Designing a minibinder against a DUF3347 domain-containing protein

The site on this DUF3347 domain-containing protein poses a problem of mixed chemistry: its helices expose leucine and valine side chains among glutamates, lysines and serines. A binder must cover the nonpolar groups while leaving the neighbouring charges either water or a partner.

Target sequence: MKTANFKIGLTALAAVFLLASCNATNQQAQETSDHAEHQEEKVEVSTSGIPKTKSDVLNALYPHYLALQDALVKEDIVKAKEAALLIEEGSKNLKEGQTLQTTASEILSVETIQEQREIFSPLSEALITLIKSNGVSEGEFYVAHCPMASDNKGANWISPDKTIKNPYFGDKMLTCGSVEETLKKL

Starting binder, a 68-residue minibinder with three helices: QNSDKKIIKSILKTLIKIIEKRKGGNADEVYELVKEFFKLVKKLTKDKAIRKKIYRIALLALIKAKKQ

The predicted pose of the binder on its target:
């Protein structure tokens, strides 16, 4: 069987992709990224800003969690993997971030939206725990719950506003859930 | 063997298109091509660890290109 040649061929193709990307995009990516890639255009923010914790690392991660949440609503497996990769990388710098890192890494590896959604529940619980333990410094986080998610065991997520956009069901049950907890500065 | 060569050829064509479309700055089109690339990789190998490495490398390249 050609397993060794197969691995070498795939690794070489991936390396070509990396080299071509670096060479091709130094000037274009900066211009395109600044204009076409405004994070605010992809995420609808209904209020004056994203809430903050006392941890700068968590605050840098939270927009990636929101991108993951949005990708799951839209059933976009590739954008979910991209967001998860950024969460995984940021979690390496996070005190007590191992569960967040591990769950983000698994979202990268699975192949279906259903598998990604199954992992999103423990990822969200890890993030909620970290936000609680680090404390809120600005604004409010809303912990939402859908009792039908995870085979009717229920599942949570954490959002910067009270609008329910269910990441476990997407359009099938977009408004399934309610805010069960508000995390705010004490 | 011959089906693997066809898939690898399709992978190479898709990677070339990603490079070309990134120069044009069409982010949505690049993401659609990345979806096609991942589908081809899934057809080529059932090894989950190999697929994860390829997905990571491709996504890291995409993220890096957006920043620079």
């Amino acid at each position: 069987m050609k397993t060794a040649n197969f691995k070498i061929g795939l690794t070489a193709l991936a390396a070509v992709f990396l080299l071509a990307s670096c060479n091709a995009t130094n000037q274009q990516a900066q211009e395109t990224s600044d204009h076409a890639e405004h994070q605010e255009e992809k995420v609808e923010v209904s209020t004056s800003g994203i809430p903050k914790t006392k941890s700068d690392v968590l605050n840098a991660l939270y927009p990636h969690y929101l991108a993951l949440q949005d990708a799951l609503v839209k059933e976009d497996i590739v954008k979910a993997k991209e967001a998860a990769l950024l969460i995984e990388e940021g979690s390496k710098n996070l005190k007590e971030g191992q569960t967040l890192q591990t769950t983000a890494s698994e979202i990268l590896s699975v192949e279906t939206i259903q598998e990604q959604r199954e992992i999103f529940s423990p990822l969200s619980e890890a993030l909620i725990t970290l936000i609680k333990s680090n404390g809120v410094s600005e604004g409010e986080f809303y912990v939402a719950h859908c009792p039908m998610a995870s085979d009717n065991k229920g599942a949570n997520w954490i959002s910067p506003d009270k609008t329910i956009k269910n990441p476990y069901f997407g359009d099938k049950m977009l408004t399934c859930g309610s805010v069960e907890e508000t995390l705010k500065k004490l | 063997q011959n089906s693997d060569k066809k898939i690898i050829k399709s992978i190479l064509k898709t990677l070339i298109k990603i490079i070309e479309k990134r120069k044009g700055g069409n982010a949505d089109e690049v993401y659609e091509l990345v979806k096609e690339f991942f589908k081809l990789v899934k057809k080529l190998t059932k090894d989950k660890a190999i697929r994860k490495k390829i997905y990571r490398i491709a996504l890291l390249a995409l993220i890096k290109a957006k920043k620079q």

All structures and binding effects here are computed, so experiments might show otherwise.

At the start, the binder's first helix lies against target L13 and F17, its second covers target V78, and its third runs across target K81, E82 and L85, with basic side chains reaching nearby glutamates. Each round alters the parent, meaning the best design so far. Residues belong to the binder unless marked as the target's.

1. A65K replaces a third-helix alanine that has no stable contact with the target. Compared with the parent, the variant is predicted to bind about equally well. The lysine also finds no partner, which probably explains the indifference, although R22 loses its hydrogen bond to target S21. The change is not kept.

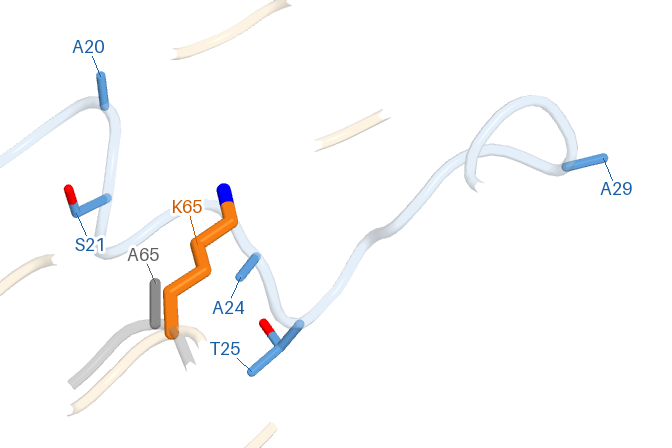
A65K near target A20, S21 and A24, with the old side chain in gray, the new one in orange and target residues in blue. Dashes in these pictures mark polar contacts in a single prediction; the text goes by what most predictions agree on, which may be fewer bonds.

2. Y55E replaces a third-helix tyrosine that rests against target K81 and E111 and hydrogen-bonds to the latter. Relative to the parent, predicted binding improves, and this variant becomes the parent. E55 forms a salt bridge with target K81, and the binder shifts: K42 pairs with target E111, while T14 and L33 reach target F17 and V16, respectively. The new charge pairs plausibly outweigh the first-helix contacts lost at target L13, A20 and S21.

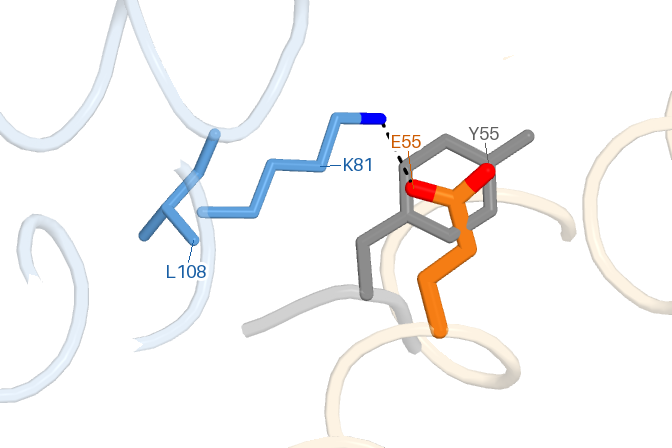
Y55E with target K81 and L108, the old binder superimposed on the new pose.

3. I7R/R22Y/L44V/K52H alters I7, which touches target L10; R22, which grazes target N23; L44, which touches target F6; and K52, which hydrogen-bonds to target S105 and S109. The mutant shows diminished binding in the prediction and is set aside. Y22 meets target L19 and H52 bonds to the backbone of target S109, but R7 and V44 hold nothing. Lost nonpolar contact may be the cost, though no single change can be blamed.

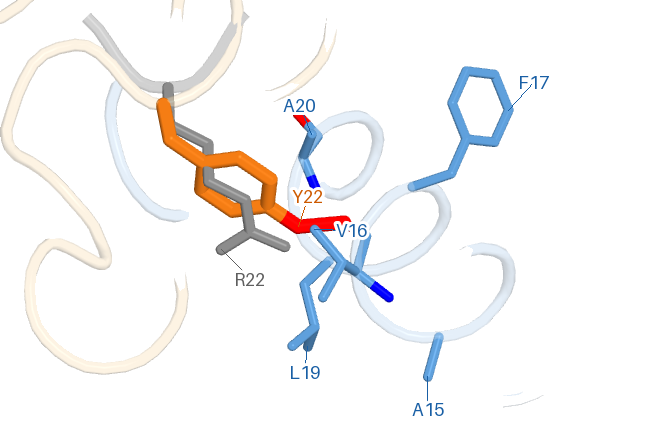
R22Y with target V16, L19 and A20, the old binder superimposed on the new pose.

4. T14Y/A27H/F38W/K52N changes a free loop alanine, T14 on target F17, F38 on target V78, and the serine-binding K52. For predicted binding, the combination is strongly detrimental. The binder adopts a different pose, in which Y14 and N52 are disengaged and H27 and W38 only brush target K79 and K81. Tryptophan may be too bulky here, and asparagine too short to reach the serines.

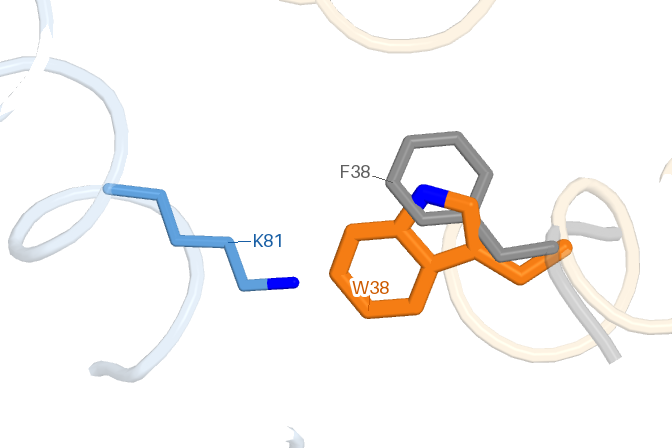
F38W beside target K81, the old binder superimposed on the new pose.

5. I7L/I18V/K52E/E55L replaces the isoleucines on target L10 and F17, along with K52 at the serines and E55 at target K81. This variant is predicted to bind worse than the parent. L7 and V18 lose contact, while E52 and L55 still touch target S109 and K81 but without the hydrogen bonds or salt bridge. Leucine cannot pair with a charge, so lost polar bonds may compound the looser first helix.

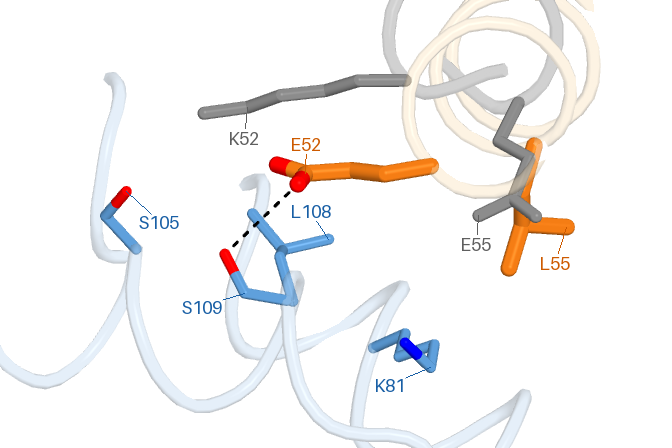
K52E and E55L with target K81, S105, L108 and S109.

6. L15M/I18Y/L33I/K42H changes three residues on target F17, of which L33 also touches target V16, and the lysine paired with target E111. Against the parent, computed binding deteriorates sharply. M15, Y18 and I33 make no lasting contact, and H42 touches target E111 without a salt bridge. The nonpolar patch may be sensitive to shape, and a mostly neutral histidine is probably a poor substitute for lysine.

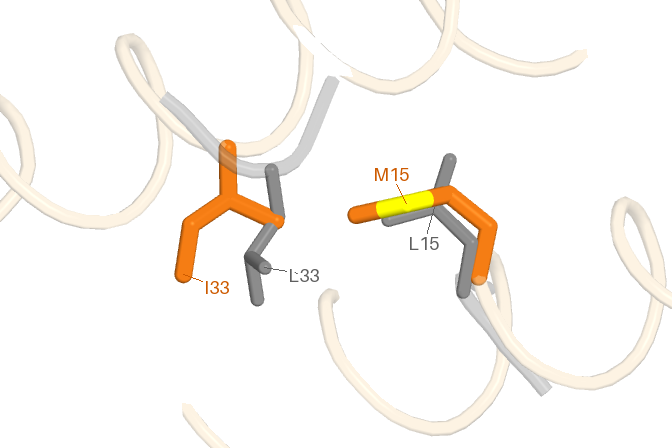
L33I and L15M, the old binder superimposed on the new pose, with no target residue near enough to draw.

7. E29K reverses the charge of a second-helix residue that only grazes target N23. In this mutant, predicted binding is essentially preserved, and the parent stays. The pose shifts and K29 has no steady partner, suggesting that charge matters little here.

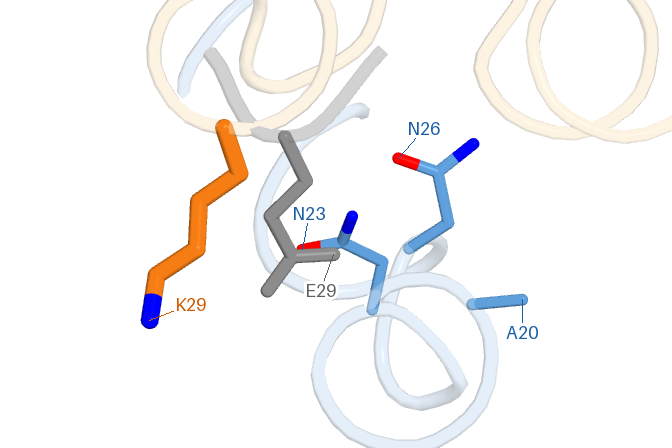
E29K near target A20, N23 and N26.

8. K23G/E55Y/R56K/I57E changes two residues without stable contacts, K23 and I57, as well as E55, paired with target K81, and R56, which lies on target L85 and pairs with target E88. The set is beneficial for predicted binding and becomes the parent. K56 keeps the leucine contact but pairs with target E89, and Y55 recovers its original contacts. K52 now rests on target L108 and S109, although its hydrogen bond to that serine and the K42 salt bridge disappear. Because restoring tyrosine undoes an earlier gain, the benefit probably comes from the other changes or their combination with it; none is tested alone.

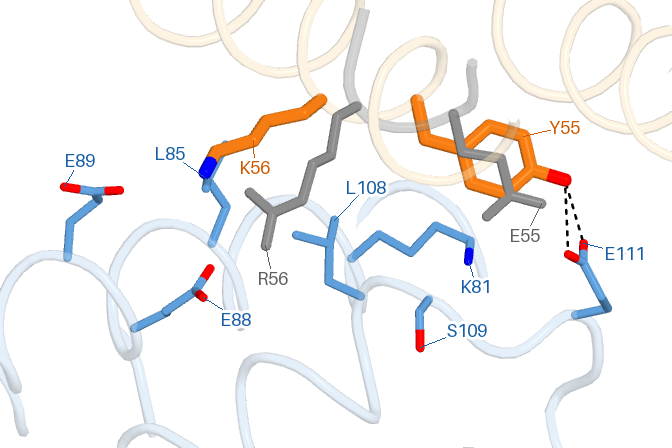
R56K and E55Y with target K81, L85, E88, E89 and E111.

9. R22Y/L33W/L59W/K66Y puts aromatic rings in place of R22 near target N23, L33 on target V16, L59 on target K81 and E82, and K66, which pairs with target E82. The variant is predicted to bind far worse than the parent. It cannot be placed reliably, so its contacts are unknown. Crowding at position 59 and removal of the charge at 66 are plausible causes.

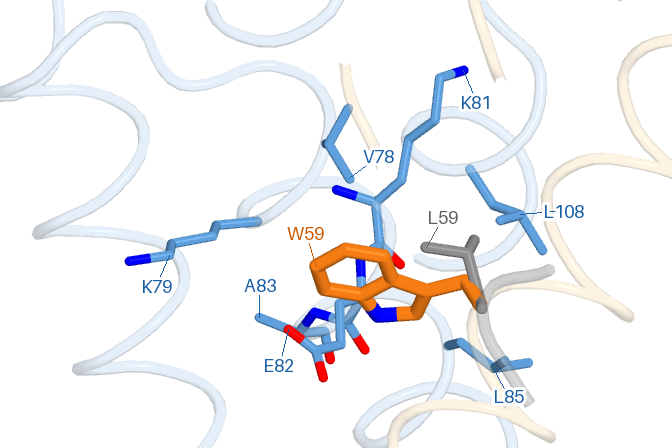
L59W among target V78, K81, E82 and L85, the variant superimposed on the earlier design's pose.

10. N2K changes a residue at the start of the first helix that has no regular target partner. Modelled binding remains about level with the parent, which is retained. The pose shifts, but the lysine is equally unengaged, probably because it lies far from the target.

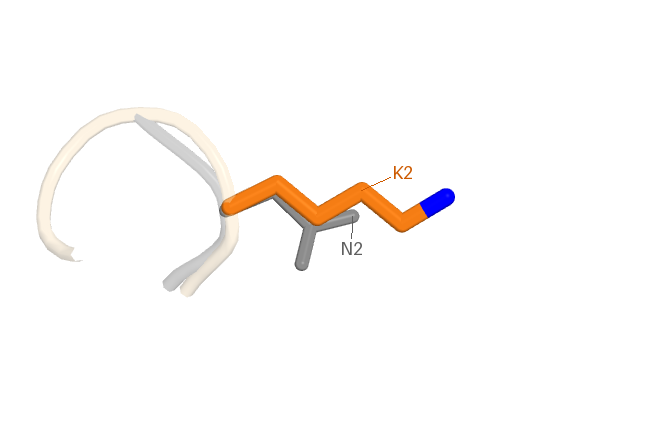
N2K, the old binder superimposed on the new pose, with no target residue within drawing range.

11. K43V removes a second-helix charge that makes no steady target contact. The mutant roughly preserves predicted binding and is not carried forward. V43 adds no contact, and K52 no longer rests on target S109, a loss that appears tolerable.

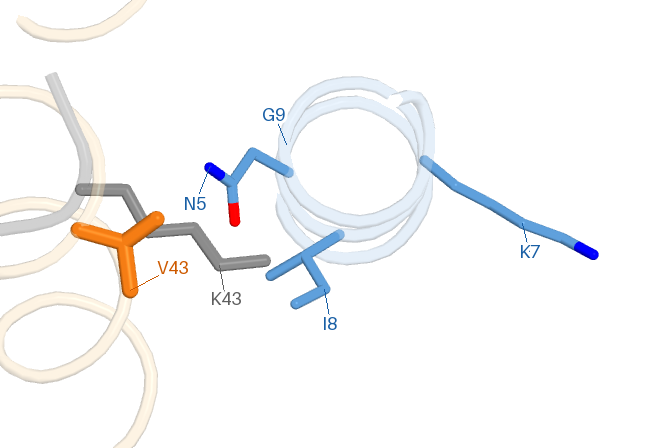
K43V near target N5, K7, I8 and G9.

12. K6R exchanges one basic residue for another at an unengaged first-helix position. For predicted binding, the change is about neutral, leaving the parent in place. Arginine does not engage the target either, and K52 again slips off target S109 at no evident cost.

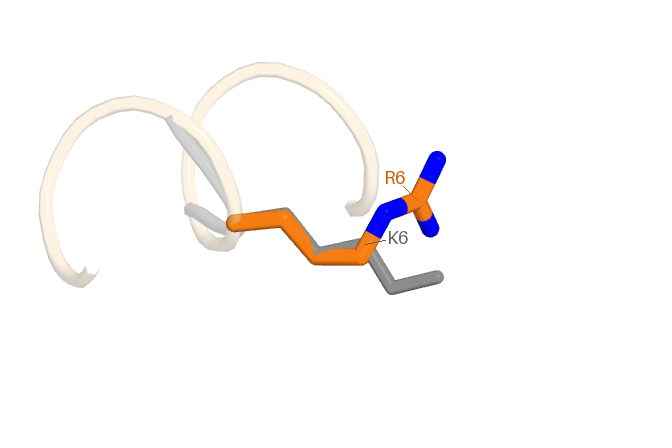
K6R, the old binder superimposed on the new pose, with no target residue close enough to show.

13. L60N places a polar amide where a third-helix leucine lies against target L85. The variant is expected to bind about as well as the parent, and is not adopted. N60 only skims target L85. The original contact may be dispensable because K56 and I63 also cover that leucine.

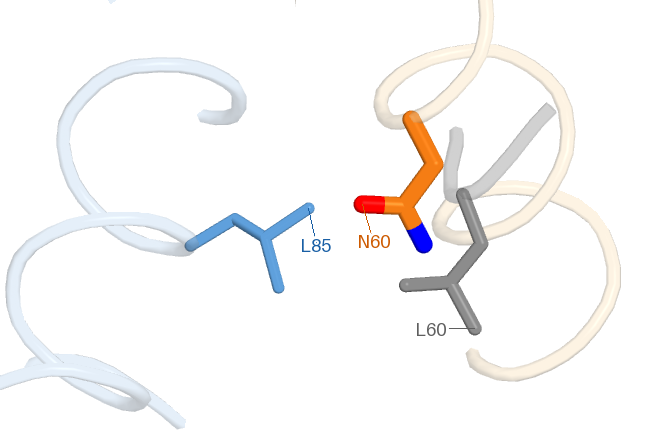
L60N beside target L85.

14. F37M/F38V/K42R/Y55I changes the unengaged F37, F38 on target V78 and K81, K42 on target E111, and Y55 on target K81 and E111. Relative to the parent, predicted binding deteriorates greatly. M37 remains unengaged and R42 gains a salt bridge to target E111, but V38 and I55 scarcely reach the target. Y31 also lets go of target E82, and V34 of target V78. Short branched side chains probably cannot fill the space the two rings occupied, though their effects are not separated.

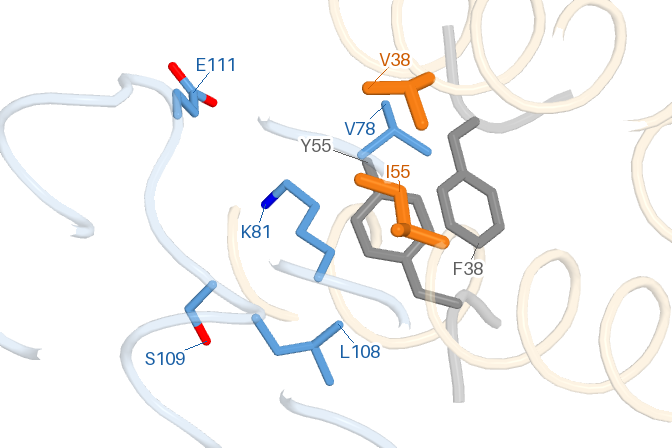
Y55I and F38V with target V78, K81 and E111.

15. E36N neutralizes a second-helix glutamate with no stable contact. Computed binding is largely preserved in the mutant, so the parent stands. N36 now touches target L19, but a polar amide presumably gains little against a leucine.

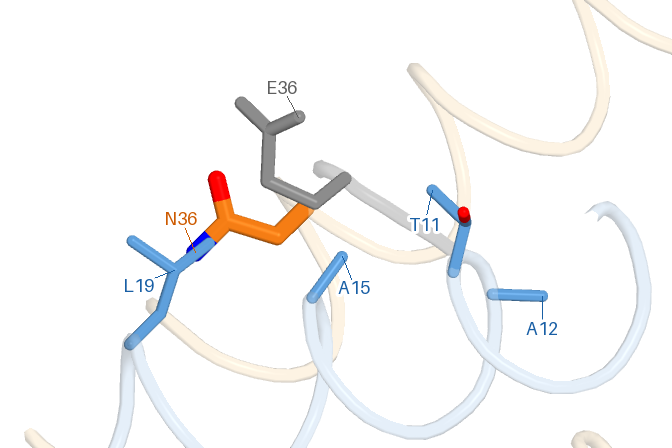
E36N near target T11, A12, A15 and L19.

16. E36L/F38E/L60E/I63R replaces the free E36 and puts charges in place of F38 on target V78 and K81, L60 on target L85, and I63 on target E82, L85 and L86. The combination is severely detrimental to predicted binding and is discarded. No reliable pose emerges. Since positions 36 and 60 each tolerate asparagine, suspicion falls on burying charge at 38 and 63, although L36 and E60 could also contribute.

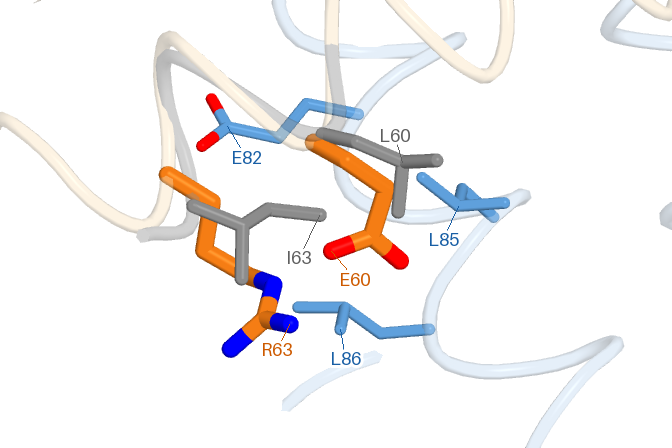
I63R and L60E with target E82, L85 and L86.

The best design is the parent established in round 8. It differs from the start by K23G/R56K/I57E, position 55 having returned to tyrosine, and is predicted to bind better through a confidently modelled interface.

Final sequence: QNSDKKIIKSILKTLIKIIEKRGGGNADEVYELVKEFFKLVKKLTKDKAIRKKIYKEALLALIKAKKQ

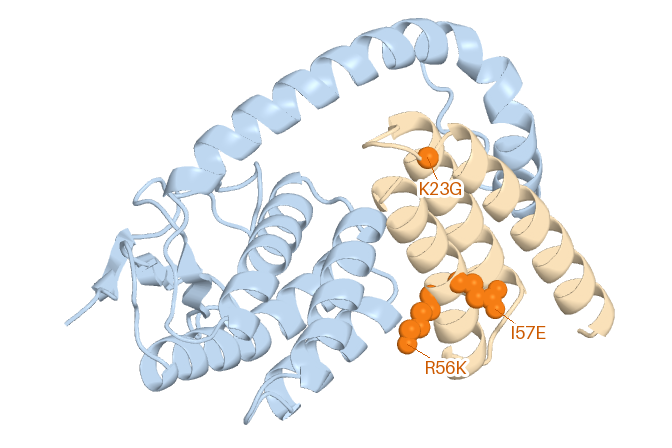
The final complex, with the target in pale blue, the binder in pale orange and side chains that differ from the start as orange spheres.

The predictions favor a binder whose second and third helices cover target V78, K81, E82 and L85 with aromatic residues at 31 and 38 and aliphatic ones at 34, 59 and 63, while I11 and L33 hold target L13 and V16. Basic residues border this patch: R51, K56 and K66 pair with target E111, E89 and E82, respectively, and K52 hydrogen-bonds to target S105. Position 55 accepts tyrosine or glutamate, depending on its background, and each makes a polar bond that leucine and isoleucine cannot.

The single changes tried at 2, 6, 29, 36, 43, 60 and 65 make little predicted difference. The predictions disfavor replacing F38 or K52, enlarging L59, charging position 63, or stripping nonpolar contacts from the first helix, although each of these cautions rests on variants carrying several changes at once.